# Substitutions in a minibinder for a Chryseolinea Por secretion protein

The target is a Por secretion system C-terminal sorting domain-containing protein from Chryseolinea.

Target sequence: MKPVIYPNPADEFIRIDNSNLCINLYTALGHEVPIVVTPRSDGQYMQVRHLPEGMYFIRTNDHENIALQKVIVLHDR

Starting minibinder: MVAVILVREGDELLAFPMIYENGRLVDANAYAIRSKGKSNEELFEELKSMVSKDYPEGEAKKILEVVRKALNQ

A model of the two together, with the target as the first chain:
Amino acid sequence: MKPVIYPNPADEFIRIDNSNLCINLYTALGHEVPIVVTPRSDGQYMQVRHLPEGMYFIRTNDHENIALQKVIVLHDR
Amino acid sequence: MVAVILVREGDELLAFPMIYENGRLVDANAYAIRSKGKSNEELFEELKSMVSKDYPEGEAKKILEVVRKALNQ
Repeated sequence: MKPVIYPNPADEFIRIDNSNLCINLYTALGHEVPIVVTPRSDGQYMQVRHLPEGMYFIRTNDHENIALQKVIVLHDR
Repeated sequence: MVAVILVREGDELLAFPMIYENGRLVDANAYAIRSKGKSNEELFEELKSMVSKDYPEGEAKKILEVVRKALNQ
């Protein structure tokens, strides 16, 4: 099952509602982006404030399933 | 125009289709499949199933033509 990921668009962080996932981030051109993920009681929080605005794909892997989910980073808030 | 970047990473194949109109990127997507022990035909059929769910038949065909060429490289 795909995790719930929000907000989208995101400014400061993206919350992933499952704590047991491996998470990677890719640009729309397939380049992996270094990320900082902070575990919290209600999920994992990926910092995106430092990323250029644009389209990205979050890869999540829970040992059984791989998902790639589109997210937009937008900073004019 | 359609372009596809394939990334072979460990036991996975990642596919990044990109759709351009007038030189501008108007859509992009990303797919991941497990690739270990699979032929190019098997990989293509899995990608075909995923792409066909996201795109109308004509657009899916264009994407998959590029995917097939990239797999055979």

All structures and binding effects described here are computed predictions, not measurements.

## 1. E9L

The binder mutant E9L comes out ahead of the starting design in the prediction. On the binder's first strand, E9 hydrogen-bonds to target Y26 but also lies near target E32, another negative charge. Leucine gives up that bond and rests against target R59. Relief from repulsion, along with nonpolar contact with the arginine's long side chain, probably outweighs the loss. This mutant becomes the working design.

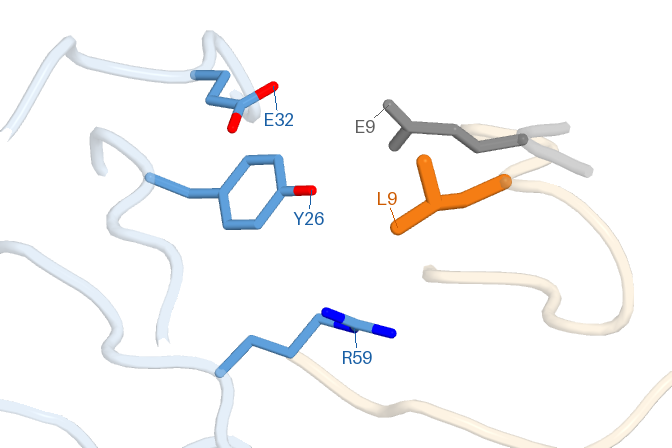
E9L beside target Y26, E32 and R59, with the old side chain in gray, the new one in orange and target residues in blue. Each close-up shows one of several predicted models, with close polar atoms joined by dashes; the text counts only contacts that most of the models share.

## 2. A30G

With A30G, the binder falls far behind the working design in the prediction. A30 sits in a binder loop against target F57 and L68, whereas the mutant has no reliable bound position. Glycine removes a methyl group and loosens the backbone. Either could matter in this particular sequence, but the contacts cannot settle the cause. Alanine stays.

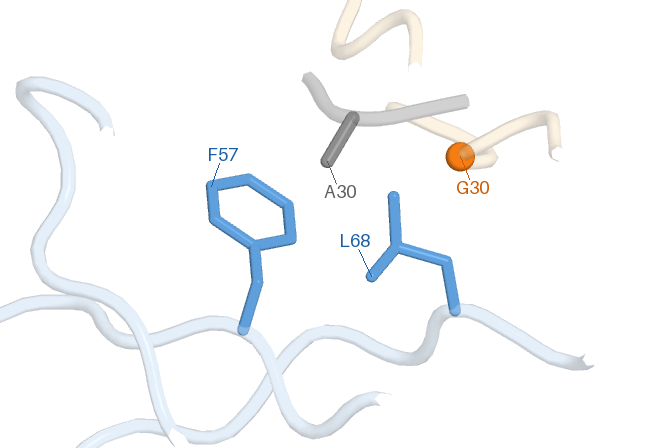
A30G with target F57 and L68.

## 3. A30N and R34N

Together, A30N and R34N come out far behind in the prediction. Binder A30 meets target F57 and L68, while R34, on the fourth strand, lies against target I66 and hydrogen-bonds to the backbone of H63 and E64. The mutant cannot be placed with confidence. Asparagine may be too polar for the first site or too short for the second; their effects cannot be separated, and both are dropped.

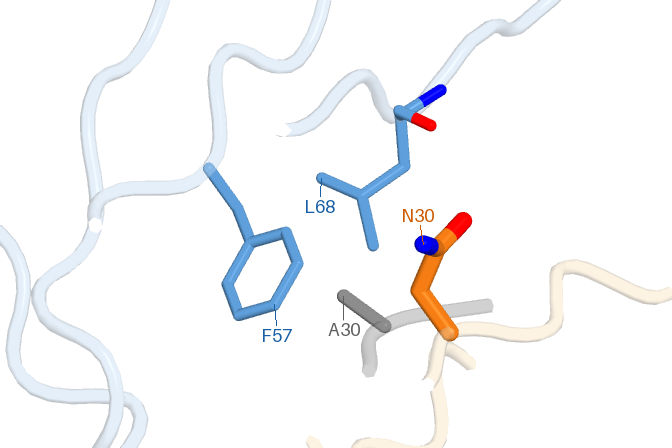
A30N with target F57 and L68.

## 4. A28M

The prediction puts A28M far behind. Binder A28, on the third strand, tucks against target F57 and makes a backbone hydrogen bond to target K70. No dependable complex emerges with methionine. Where backbones approach closely enough to bond, a long side chain may have nowhere to go without pushing them apart. The working design keeps alanine.

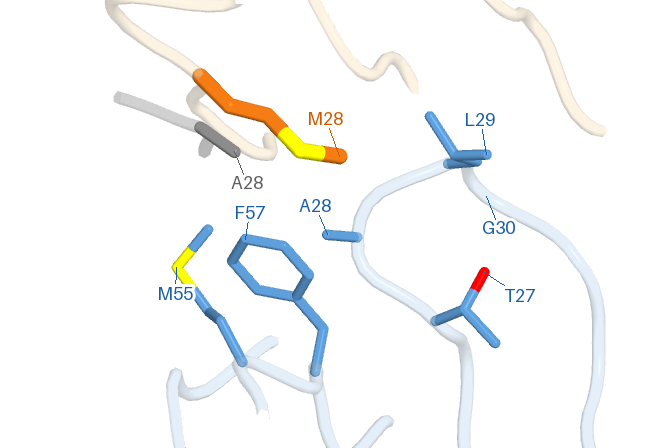
Binder A28M with target T27, A28, L29, G30, M55 and F57.

## 5. E12A

E12A lands far behind in the prediction. From the binder's second strand, E12 forms a salt bridge with target R59, hydrogen-bonds to N61 and leans on I66. Alanine has neither the charge nor the reach to do the same, and the mutant's placement is uncertain. This suggests that E12 is an anchor, and it is retained.

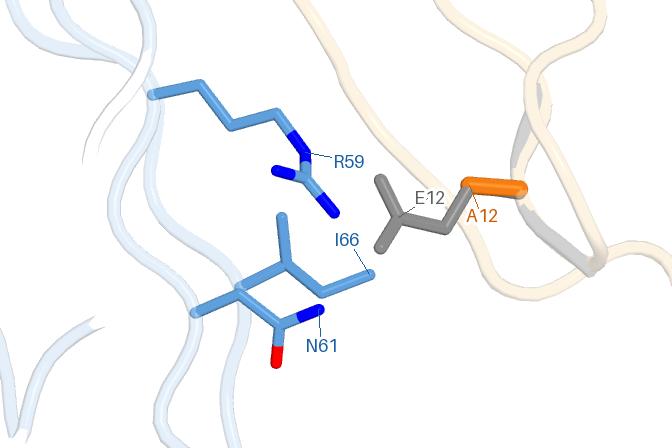
E12A, laid onto the earlier design's pose, with target R59, N61 and I66.

## 6. A30V and I33A

The mutant combining A30V and I33A comes out far behind in the prediction. Binder A30 fits against target F57 and L68, while I33, on the fourth strand, only grazes target I66. The mutant yields no trustworthy binding arrangement. Branched valine might crowd the interface, or shortening I33 might weaken the binder's own fold. Neither is tested alone, and neither is kept.

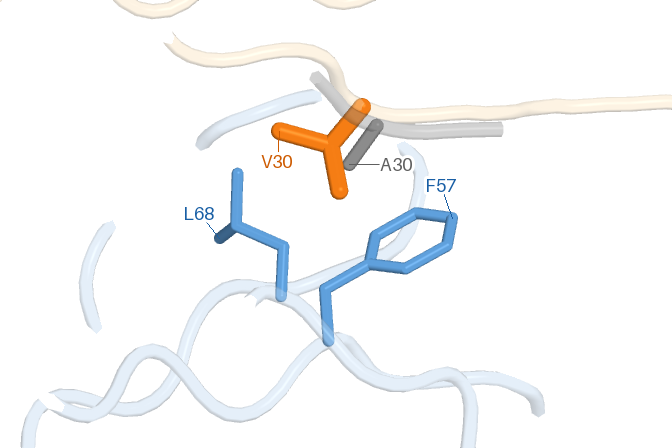
A30V with target F57 and L68.

## 7. D54E

D54E comes out about level with the working design in the prediction. The position is in the binder's first helix, where neither residue makes lasting contact with the target. Lengthening a side chain here while keeping its charge appears to matter little, so D54 remains.

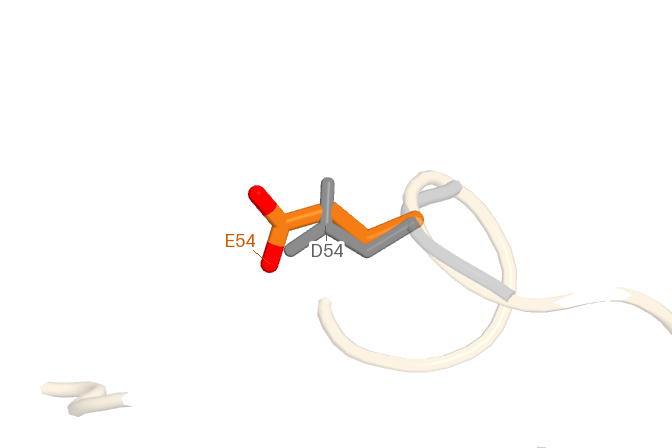
D54E, with no target residue near enough to draw.

## 8. R34W

In the prediction, R34W comes out ahead. Binder R34 touches target I66 and hydrogen-bonds to the backbone of H63 and E64. Tryptophan preserves the I66 contact and the bond to E64, and trades the bond to H63 for packing against that residue. Binder L14 also gains contact with target L68. The broad indole ring probably suits this target loop because it covers surface while still offering a hydrogen-bond donor. W34 joins L9 in the working design.

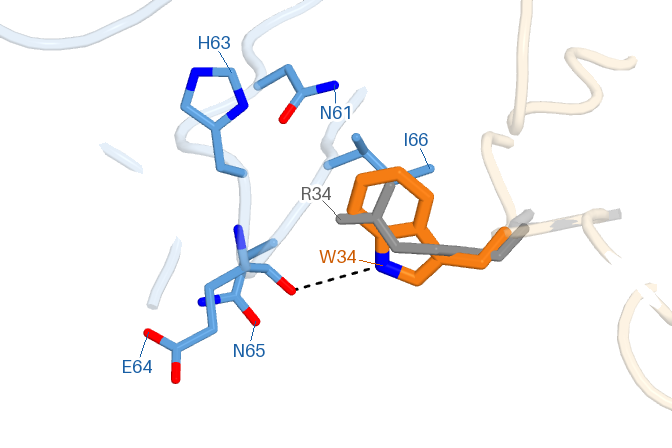
R34W with target N61, H63, E64, N65 and I66.

## 9. A32L

A32L leaves the binder far behind in the prediction. On the fourth strand, A32 nestles against target I66 and L68. Leucine touches both and also reaches target R59, but binder E12 loses its N61 hydrogen bond and I66 contact, and binder L14 loses target L68. The extra bulk seems to displace useful neighbours, a reason to look beyond the substituted residue when judging a mutant. A32 stays.

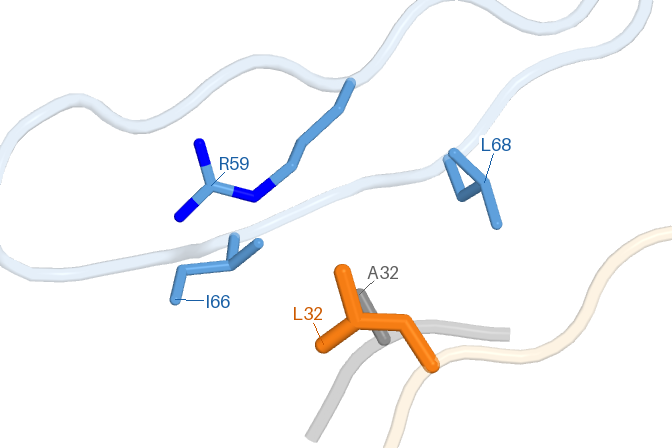
A32L with target R59, I66 and L68.

## 10. L9Y

L9Y comes out behind in the prediction. Tyrosine lies against target R59 just as leucine does, but the contact between binder L14 and target L68 disappears. The larger, stiffer ring may shift how the binder's strands sit without gaining a new partner in return. The working design keeps L9.

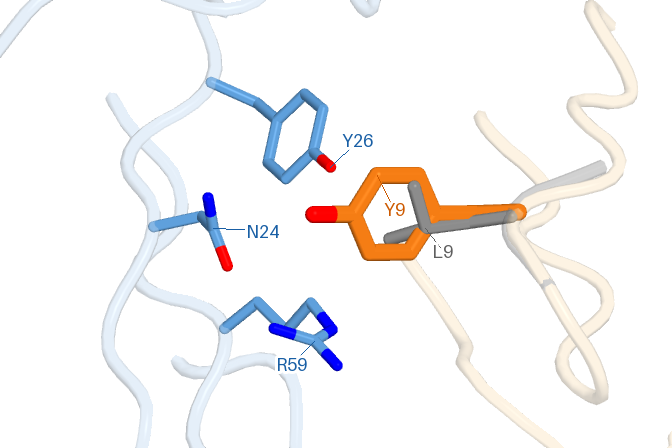
L9Y with target N24, Y26 and R59.

## 11. A30L and I33V

The prediction places the pair A30L and I33V far behind. Binder A30 contacts target F57 and L68, and I33 merely brushes target I66; after the substitutions, the bound position is unresolved. Leucine suits these hydrophobic partners chemically but may be too large for the space. A contribution from I33V cannot be excluded, and both are discarded.

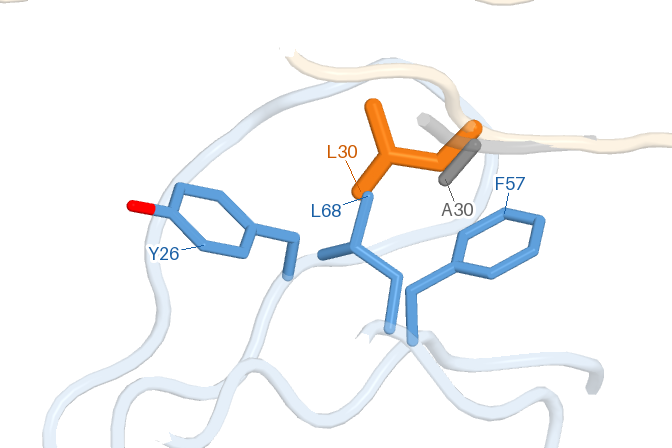
A30L with target Y26, F57 and L68.

## 12. L25Q and A30M

Combining L25Q with A30M sets the binder far behind in the prediction. Binder L25, on the third strand, has only a marginal contact with target A28, while binder A30 sits against target F57 and L68. No convincing complex forms in the model. Crowding at position 30 would fit the earlier mutants, although each of those enlargements also came with a second substitution. Making L25 polar could be harmful too. Neither is carried forward.

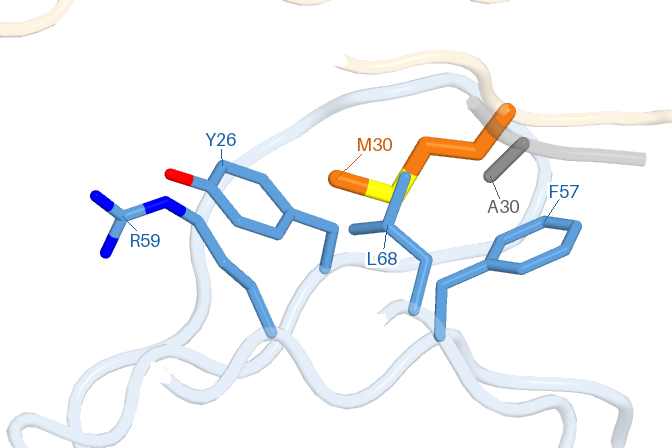
A30M with target Y26, F57, R59 and L68.

## 13. I5V and A30G

The mutant carrying I5V and A30G comes out ahead in the prediction. On the binder's first strand, V5 skims target L29 much as I5 does. G30 touches target F57 and L68 more lightly than alanine, while binder F16 gains target L68 and binder A32 gains target A67. The smaller residues may let their neighbours settle closer.

Yet A30G alone falls far behind in mutant 2. The present sequence differs from that one by both I5V and R34W, so either could explain the reversal, and glycine cannot take the credit alone. V5 and G30 enter the working design together.

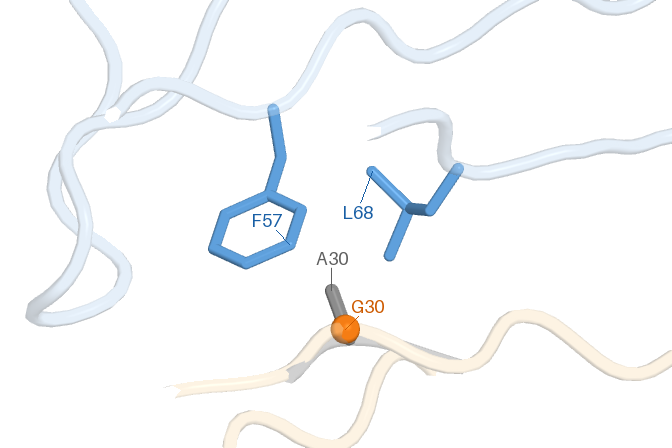
A30G with target F57 and L68.

## 14. K62L

With K62L, the prediction stays roughly even. In the binder's second helix, neither lysine nor leucine engages the target consistently. A hydrophobic side chain presumably adds little with no partner to cover, and K62 is kept.

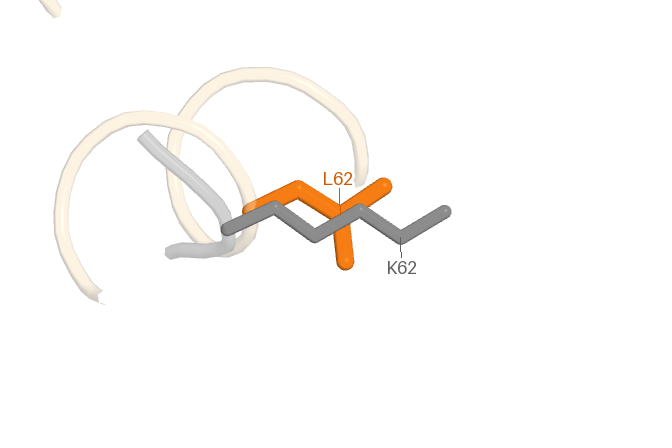
K62L, with no target residue close enough to show.

## 15. M18Q

M18Q moves the binder ahead in the prediction. At this position on the second strand, both methionine and glutamine rest against target L29, so the contacts do not explain the gain. Glutamine has a similar reach, and its polar tip might be more comfortable if partly exposed to water. Q18 is added to the working design.

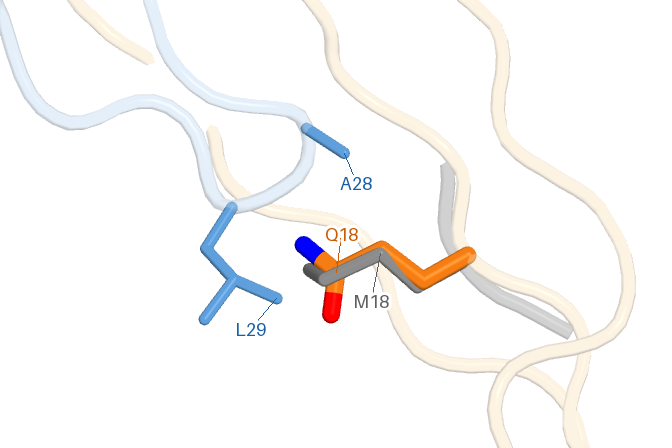
M18Q with target A28 and L29.

## 16. N29D

N29D comes out far behind in the prediction. N29, in a binder loop, makes only glancing contact with target F57 and K70. Aspartate forms a salt bridge with target K2, touches Q69 and hydrogen-bonds to the K70 backbone, while binder L25 gains target M55.

However, binder A28 loses its own backbone bond to target K70, binder L14 loses target L68, and binder Q18 loses target L29. The new charge appears to draw the binder into a different position at the expense of more valuable interactions. N29 is retained.

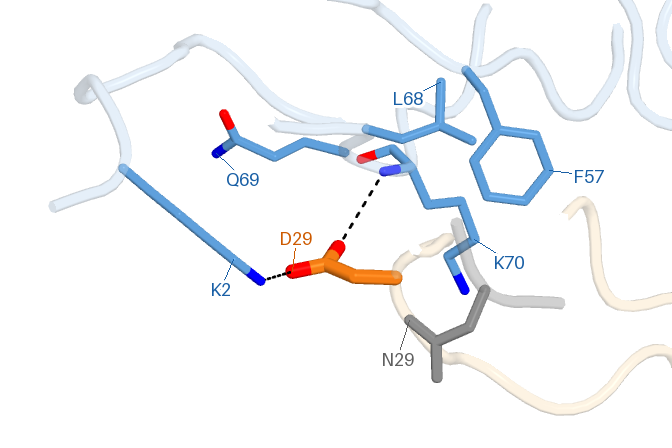
N29D, with the old binder laid onto the new pose, beside target K2, F57, L68, Q69 and K70.

## 17. K36R and F44Y

K36R and F44Y together come out about even in the prediction. Position 36 lies in a binder loop and position 44 in the first helix, and neither holds a persistent target contact before or after. Both substitutions are conservative, which fits the lack of effect. The working design is unchanged.

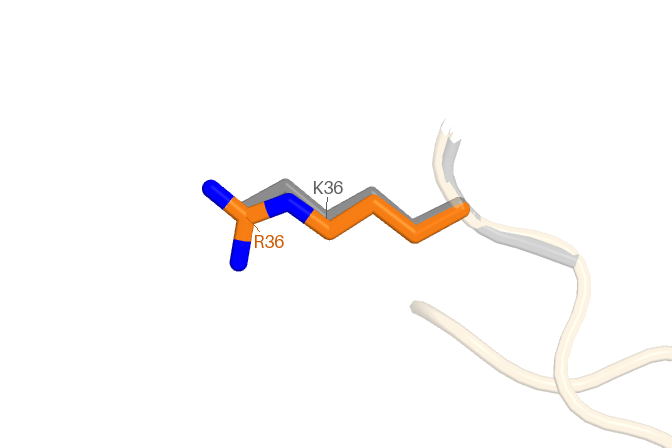
K36R, with no target residue within drawing range.

## 18. S49V

For S49V, the prediction is essentially a tie. Neither serine nor valine at this site in the binder's first helix has a stable partner on the target, so the added nonpolar surface probably goes unused. S49 stays.

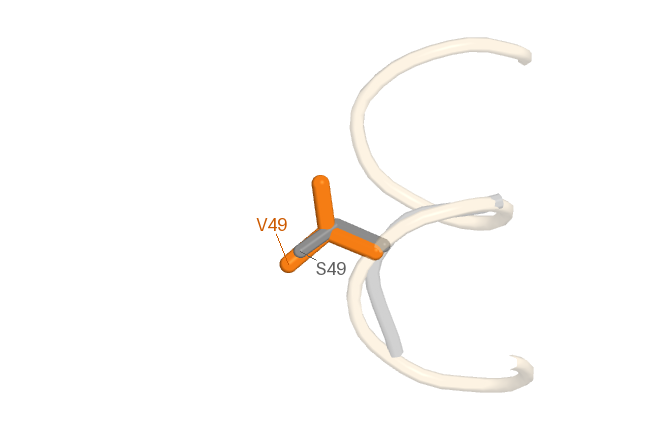
S49V, with no target residue nearby to display.

## What the predictions favor

The best design overall is mutant 15, which carries I5V, E9L, M18Q, A30G and R34W. It comes out far ahead of the starting design in the prediction, with a confidently modelled interface.

Final minibinder: MVAVVLVRLGDELLAFPQIYENGRLVDANGYAIWSKGKSNEELFEELKSMVSKDYPEGEAKKILEVVRKALNQ

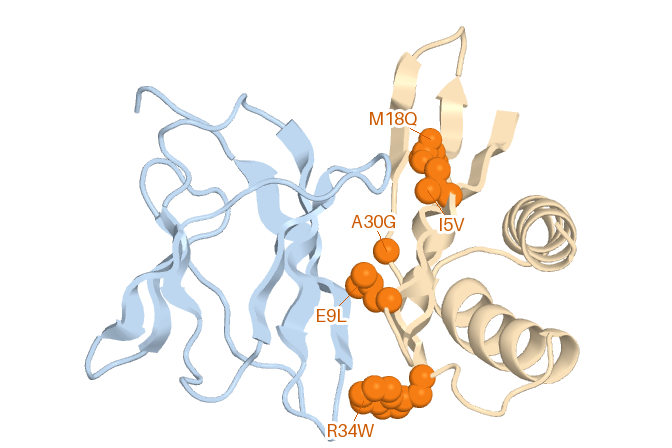
The whole final complex, with the target in pale blue, the binder in pale orange and side chains that differ from the start as orange spheres.

The predictions favor a binder whose strands cover the target's hydrophobic patch around Y26, F57, I66 and L68. Binder L14 and F16 supply the larger nonpolar side chains, though neither is substituted here. Small residues fit alongside them: alanine at 28, whose backbone bonds to target K70, and alanine at 32. Position 30 is favored as alanine or glycine, with glycine coming out ahead only alongside V5 and W34.

Around that patch, the favored binder has glutamate at 12 for target R59 and N61, and tryptophan at 34 for target H63, E64 and I66. Leucine at 9 is preferred to glutamate or tyrosine beside target R59, and glutamine at 18 to methionine beside target L29. Binder D27, also never varied, makes a salt bridge with target K70.

The predictions argue against trimming binder E12, adding bulk at 28 or 32 and probably at 30, and placing an acid at 29 or at 9, next to target E32. Substitutions away from the interface offer little, and a new contact is a poor trade when it costs the established ones around it.